Designing a minibinder for a Methylobacterium TIGR03809 family protein

Target sequence: MDIERLAETESTLSITDRLWRAEMRKVFGSDGVLLHGFGAERQGAPGTRLRTAFEARRSAIAAWRHVRRPAA

Starting binder: NIDYEKKFEKIQKNARKLAKVFSSKDDYDEDFVKEIKKMIKKISKKFKKLRKEAKENGDEEMEDIVDESFFNFVHFVKVVFKKIEEEEDNS

Structure prediction before any mutation:
């Protein structure tokens, strides 16, 4: 297991999660994550800051999962 | 062959409904707290089951989608328990 890679992916996930939640609050208000985090609107419209944050967070989750995946 | 999209959308719908119910309540009596915890447990199990099915079938895209939504649900659960704790301190 690569300890530096684990730490990197956890840091990236933390950063992107915080950014996405901030963008959700800008678009939907202080309860935006709570009320809109399970709908299609959580992705944001194409070309928006919310969409960029959503995609970065999804990539960070995928990287985080891949590093943790056990062999077979 | 499993229809992940329908299963995922049903979980999403249940989570949205629960979030709406939680947000609309002004009074967190004992019965409400019990019911919200029960629904949280049920939805958590559904997320975990769908993630396991996607993993067993090698569907990494569905795993990513489920994991992203599950992280959103974990945040919701933290908010719920923090609010319940605050209400218990005031009673």

All structures and binding effects described here are computed predictions, and none has been measured.

Variant 1. What happens when the binder has tyrosine in place of Phe8, asparagine in place of Asp67 and histidine in place of Glu68? Prediction: it binds much more weakly than the starting design, which remains the incumbent. Originally, Glu68 lies against the target's Phe54, Arg58 and Ile61 and forms salt bridges with its Arg42 and Arg57. Asp67 pairs with target Arg65, while Phe8 only grazes target Arg42. The variant has no reliable pose, plausibly because two acids facing arginines are gone.

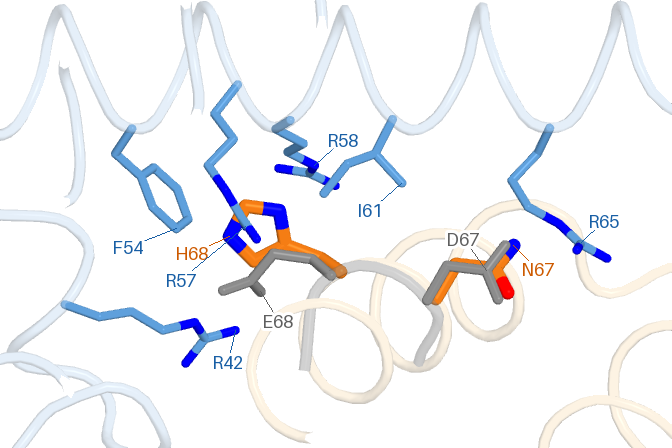
His68 in place of Glu68 and Asn67 in place of Asp67 near target Arg42, Arg57 and Arg65, with old side chains gray, new ones orange and target residues blue. Dashes in these pictures mark polar contacts in a single prediction; some don't hold up in repeat predictions, and the text doesn't count them.

Variant 2. How does the binder fare with valine in place of Glu68 and tyrosine in place of His75, both on helix 3? Prediction: binding is far weaker, with no dependable placement on the target. Short, uncharged valine cannot reproduce glutamate's salt bridges, although the swap at His75, which rests on target Val33, could also contribute.

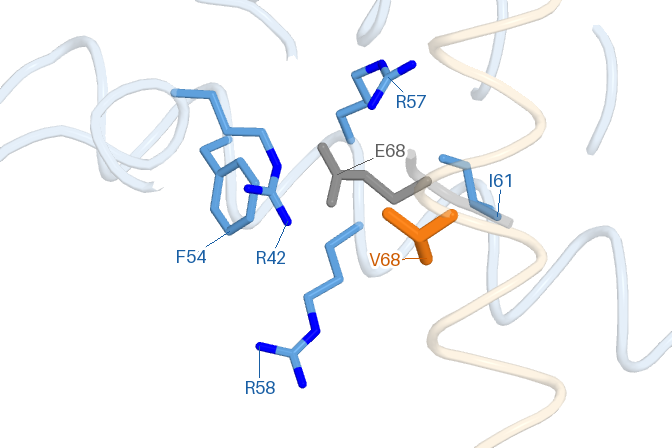
Valine in place of Glu68, with target Arg42, Phe54, Arg57, Arg58 and Ile61.

Variant 3. What about arginine in place of Gln12 and leucine in place of Glu60? Prediction: this pair binds more weakly. On helix 1, Arg12 keeps glutamine's hydrogen bond to the backbone of target Phe38 but loses the packing there and brings positive charge near target Arg42. Leu60 still touches target Arg69, without the salt bridge. Both swaps seem to worsen the charge match.

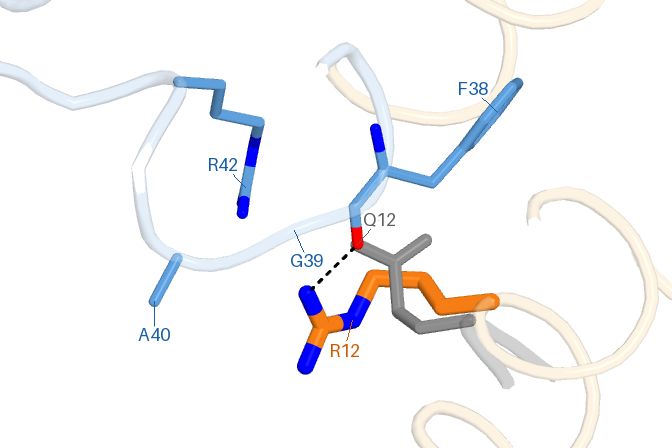
Arginine in place of Gln12, with target Phe38 and Arg42.

Variant 4. What follows from arginine in place of Glu68 and tyrosine in place of Phe73? Prediction: the variant binds much more weakly and has no trustworthy pose. Reversing the charge at 68 would set one arginine against several on the target, a likely source of repulsion. Tyrosine also adds a hydroxyl to a ring that leans on target Phe38.

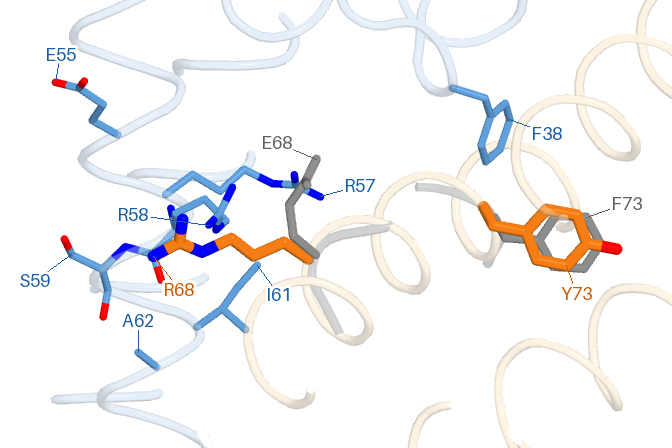
Arg68 and Tyr73 laid onto the earlier design's pose, with target Phe38, Arg57, Arg58 and Ile61.

Variant 5. What do tyrosine in place of Glu68 and tryptophan in place of His75 do? Prediction: they leave binding far weaker. No convincing complex emerges, so the new contacts are unknown. Aromatic rings can stack against arginine, but these apparently do not make up for the missing carboxylate.

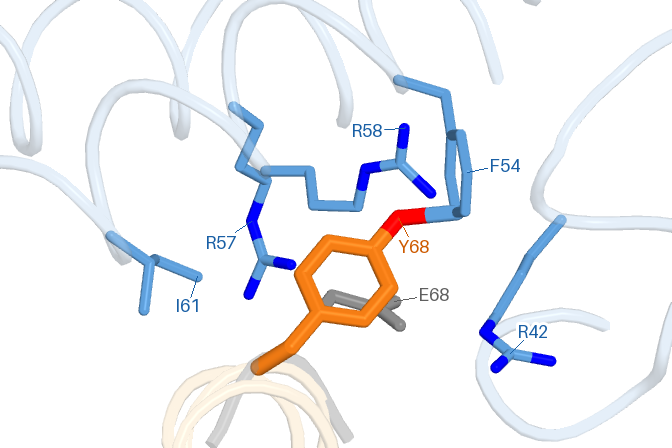
Tyrosine in place of Glu68, with target Arg42, Phe54 and Arg57.

Variant 6. How about leucine in place of Phe22, leucine in place of Glu63 and aspartate in place of Asn72? Prediction: a large loss of binding, with the pose uncertain. In the incumbent, Phe22 brushes target Leu34 and Glu63 pairs with target Arg65 and Arg69. Asn72 nestles against the target's Trp20 and Phe38, hydrogen bonding to its Arg57 and Gly37 backbone. Aspartate lacks asparagine's side-chain hydrogen bond donor, one possible cause among several.

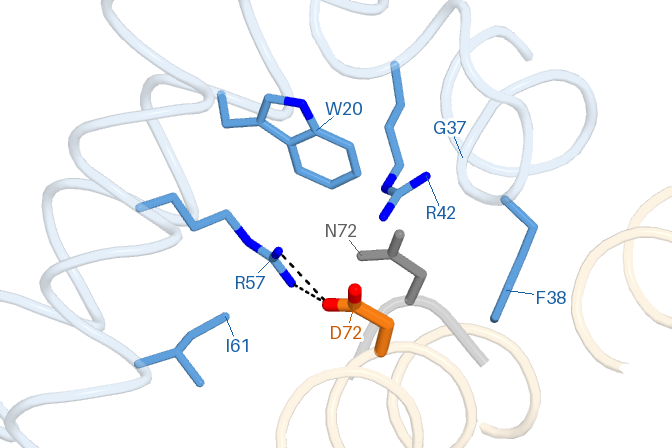
Aspartate in place of Asn72, with target Trp20, Gly37, Phe38 and Arg57.

Variant 7. What comes of lysine in place of Glu60 and arginine in place of Asp64? Prediction: the binder holds on much more weakly. The old acids pair with target Arg69 and Arg65 respectively, whereas Lys60 and Arg64 put like charges beside target Arg69 and Arg58. The binder's Glu63 loses its salt bridges too, suggesting that repulsion unsettles this end of helix 3.

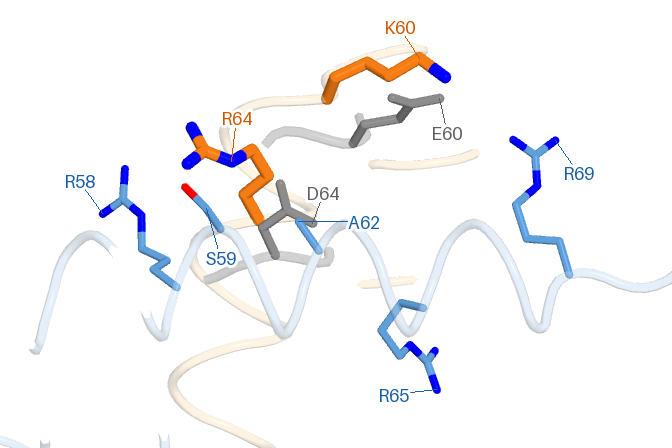
Lys60 and Arg64 in place of the acids, with target Arg58, Arg65 and Arg69.

Variant 8. What is the effect of leucine in place of Ile65 and glutamate in place of Phe73? Prediction: binding weakens sharply and no pose is dependable. Ile65 only skims target Arg58, while Phe73 packs against target Phe38. Trading that ring for a charge looks the likelier problem, though the swaps are not separated.

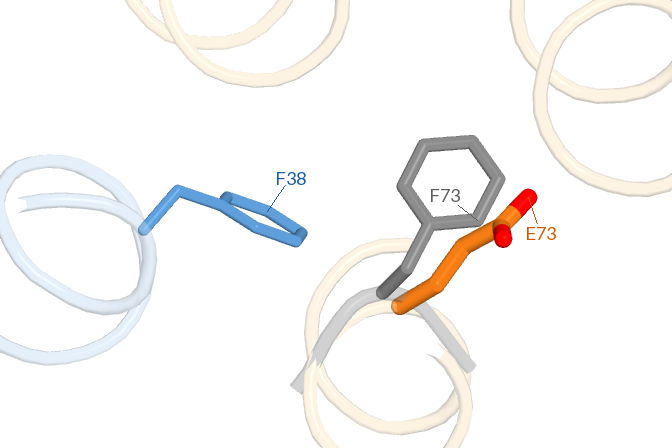
Glutamate in place of Phe73, with target Phe38.

Variant 9. What happens with leucine in place of Ala15 and tyrosine in place of His75? Prediction: the variant binds more tightly and becomes the incumbent. Leu15 offers more hydrophobic surface to target Phe38, which alanine already touches. Where histidine meets only target Val33, Tyr75 also reaches target Arg21 and Leu34 and hydrogen bonds to target Arg25. Either swap may help, and this tyrosine's presence in variant 2 points to Val68 as the trouble there.

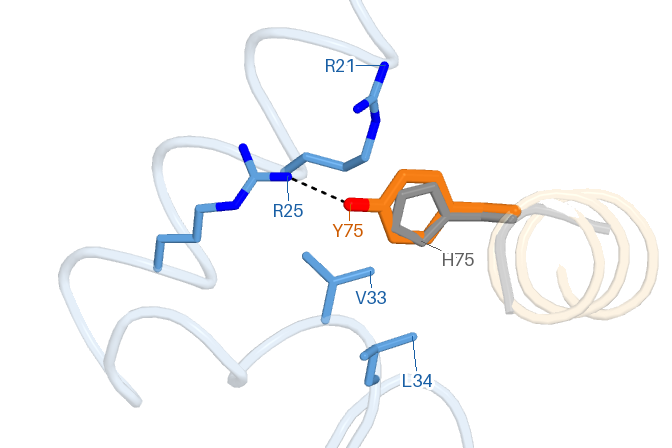
Tyrosine in place of His75, with target Arg21, Arg25, Val33 and Leu34.

Variant 10. How does this incumbent respond to aspartate in place of Asn72 and tryptophan in place of Phe76? Prediction: it binds far more weakly, without a credible pose. Aspartate again puts a charge beside the target's Trp20 and Phe38, and tryptophan may crowd the spot where Phe76 meets target Leu34 and Phe38.

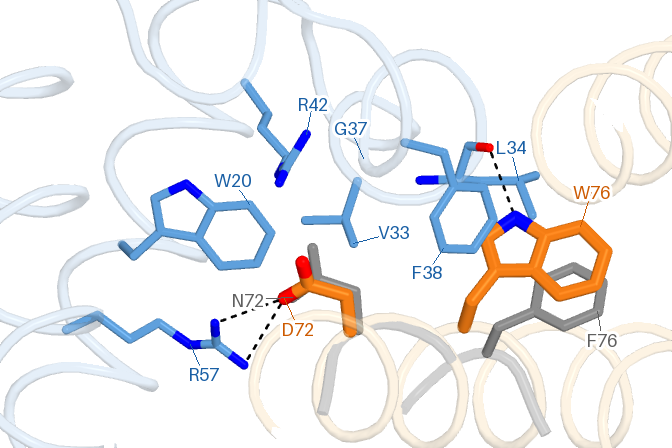
Asp72 and Trp76 in place of Asn72 and Phe76, with target Trp20, Leu34, Phe38 and Arg57.

Variant 11. What about isoleucine in place of Leu15 and phenylalanine in place of Asn72? Prediction: much weaker binding. Ile15 still meets target Phe38. Phe72 spreads onto the target's Arg21, Val33 and Leu34 but gives up asparagine's hydrogen bonds, and the binder's Glu68 loses its salt bridge to target Arg57. Broader packing seems a poor substitute for those polar links.

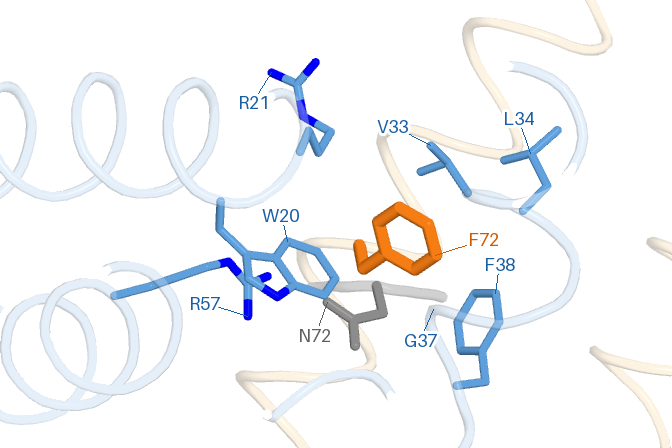
Phenylalanine in place of Asn72, with target Trp20, Val33, Gly37 and Phe38.

Variant 12. What results from tyrosine in place of Arg16, methionine in place of Glu68 and leucine in place of Phe76? Prediction: binding is much weaker and the complex ill defined. Methionine has glutamate's reach but no charge. The swaps also remove Arg16, which hydrogen bonds to the backbone of target Phe38, and shrink the side chain at 76, so the cause may be shared.

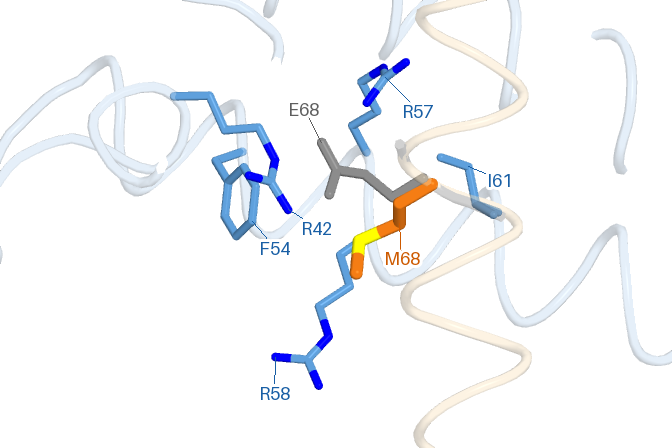
Methionine in place of Glu68, with target Arg42, Phe54, Arg57 and Ile61.

Variant 13. How do leucine in place of Tyr4, serine in place of Ile65 and arginine in place of Lys83 fare? Prediction: together they bind more tightly, giving a new incumbent. Neither residue at position 4 makes lasting target contact. Ser65 turns a glancing touch on target Arg58 into a hydrogen bond, and the binder's Glu61 gains a salt bridge to that arginine. Arg83 pairs with target Asp31, where lysine has no steady partner. These polar links plausibly account for the gain.

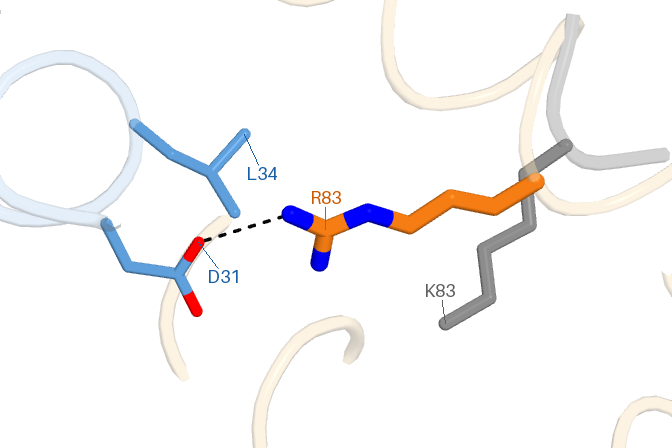
Arginine in place of Lys83, with target Asp31 and Leu34.

Variant 14. What do isoleucine in place of Glu63 and alanine in place of Ser65 change? Prediction: binding is about the same, and the incumbent stays. Ile63 packs against target Arg65 instead of pairing with its charge, and the binder's Glu60 takes up a salt bridge there. The links from Ser65 and Glu61 to target Arg58 disappear, so they may be dispensable or offset by new contacts.

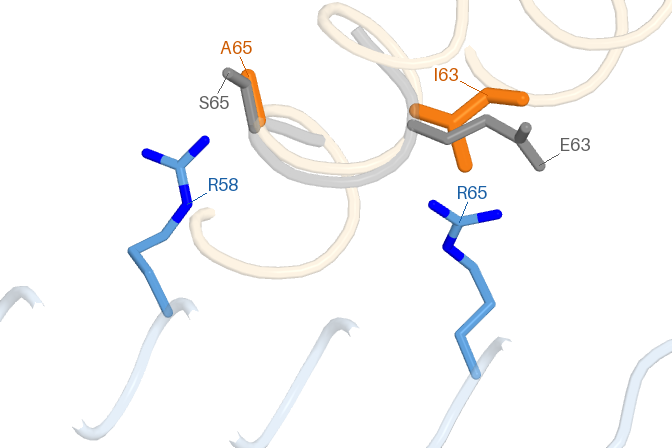
Ile63 and Ala65 in place of Glu63 and Ser65, with target Arg58 and Arg65.

Variant 15. What about histidine in place of Ser23, arginine in place of Glu60 and asparagine in place of Asp64? Prediction: no appreciable change, so the swaps are not kept. His23 hydrogen bonds to target Asp31 and packs against target Leu34 and Leu35, which serine hardly reaches. Asn64 trades a salt bridge with target Arg65 for a hydrogen bond, Arg60 sits near the like charge of target Arg69, and Glu68 loses its pairing with target Arg57. Gains and losses may cancel.

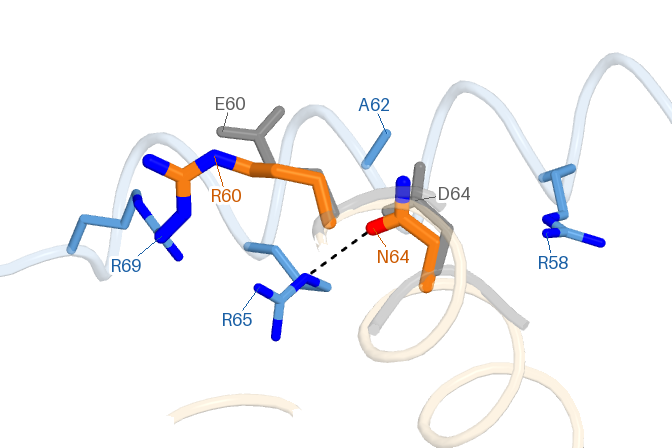
Asn64 and Arg60 in place of the acids, with target Ala62, Arg65 and Arg69.

Variant 16. What follows from isoleucine in place of Gln12 and glutamine in place of Tyr75? Prediction: the variant binds much more weakly. Ile12 still packs against target Phe38, but the binder's Arg16 loses its hold on that residue. Gln75 scarcely reaches target Arg21 and gives up tyrosine's contacts with target Val33 and Arg25. Either loss could matter.

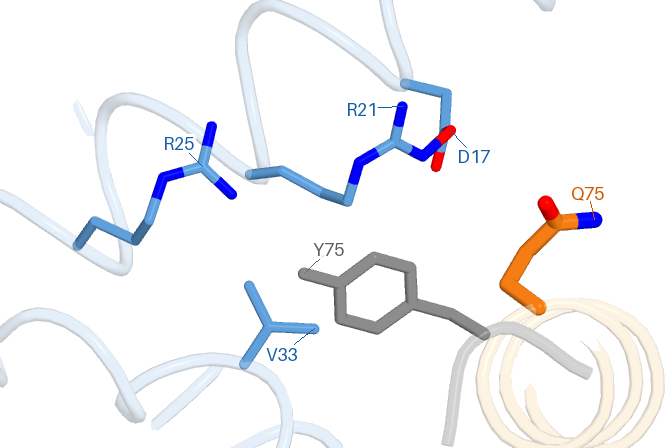
Glutamine in place of Tyr75, with target Arg21, Arg25 and Val33.

Variant 17. What happens with valine in place of Ser23 and leucine in place of Asp67? Prediction: binding is tighter, and this variant takes over as incumbent. Val23 settles against the target's Asp31, Leu34 and Leu35, filling out serine's faint contact. Leu67 forgoes aspartate's salt bridge to target Arg65 and packs against that residue and the target's Ile61 and Trp64, while the binder's Glu60 pairs with the arginine. Added hydrophobic contact at both sites is a reasonable explanation.

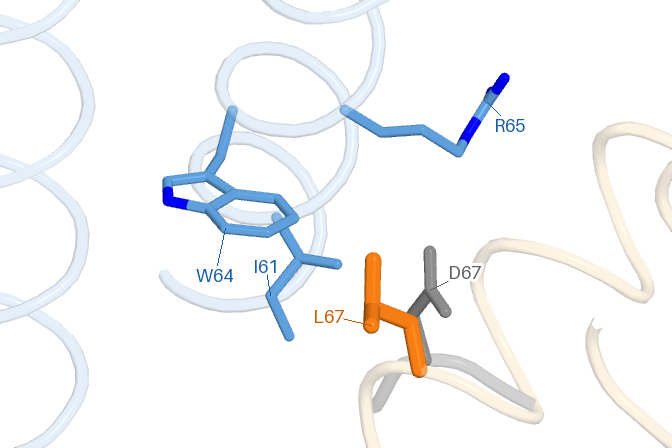
Leucine in place of Asp67, with target Ile61, Trp64 and Arg65.

The best design overall is variant 17, which also carries the swaps of variants 9 and 13. It is predicted to bind much more tightly than the start, with a confidently modelled interface.

Final binder: NIDLEKKFEKIQKNLRKLAKVFVSKDDYDEDFVKEIKKMIKKISKKFKKLRKEAKENGDEEMEDSVLESFFNFVYFVKVVFKRIEEEEDNS

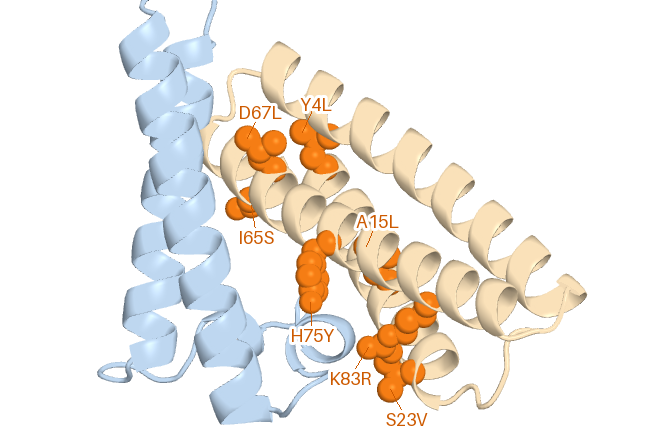
The final complex, with the target pale blue, the binder pale orange and side chains that differ from the start as orange spheres.

What does this target want? Since the swaps come in groups, each preference is an inference. The predictions favor a binder whose helix 3 presents glutamate at 68 to the target's Arg42, Arg57 and Arg58, and asparagine at 72 to its Gly37 backbone and Arg57. Every variant that replaces either is predicted to bind far more weakly.

Around these, they favor hydrophobic side chains: Leu67 and Phe71 against the target's Ile61 and Trp64, Leu15 and Phe73 against its Phe38, and Val23, Phe76 and Val79 against its Leu34. Tyrosine suits position 75, combining packing with a hydrogen bond. Arg16 holds the backbone of target Phe38, and Arg83 finds an acidic partner in target Asp31.

Acids at 60, 63 and 64 match the target's arginines but appear more negotiable. The predictions argue against making both 60 and 64 positive, adding positive charge near target Arg42, or placing an acid at 72 or 73.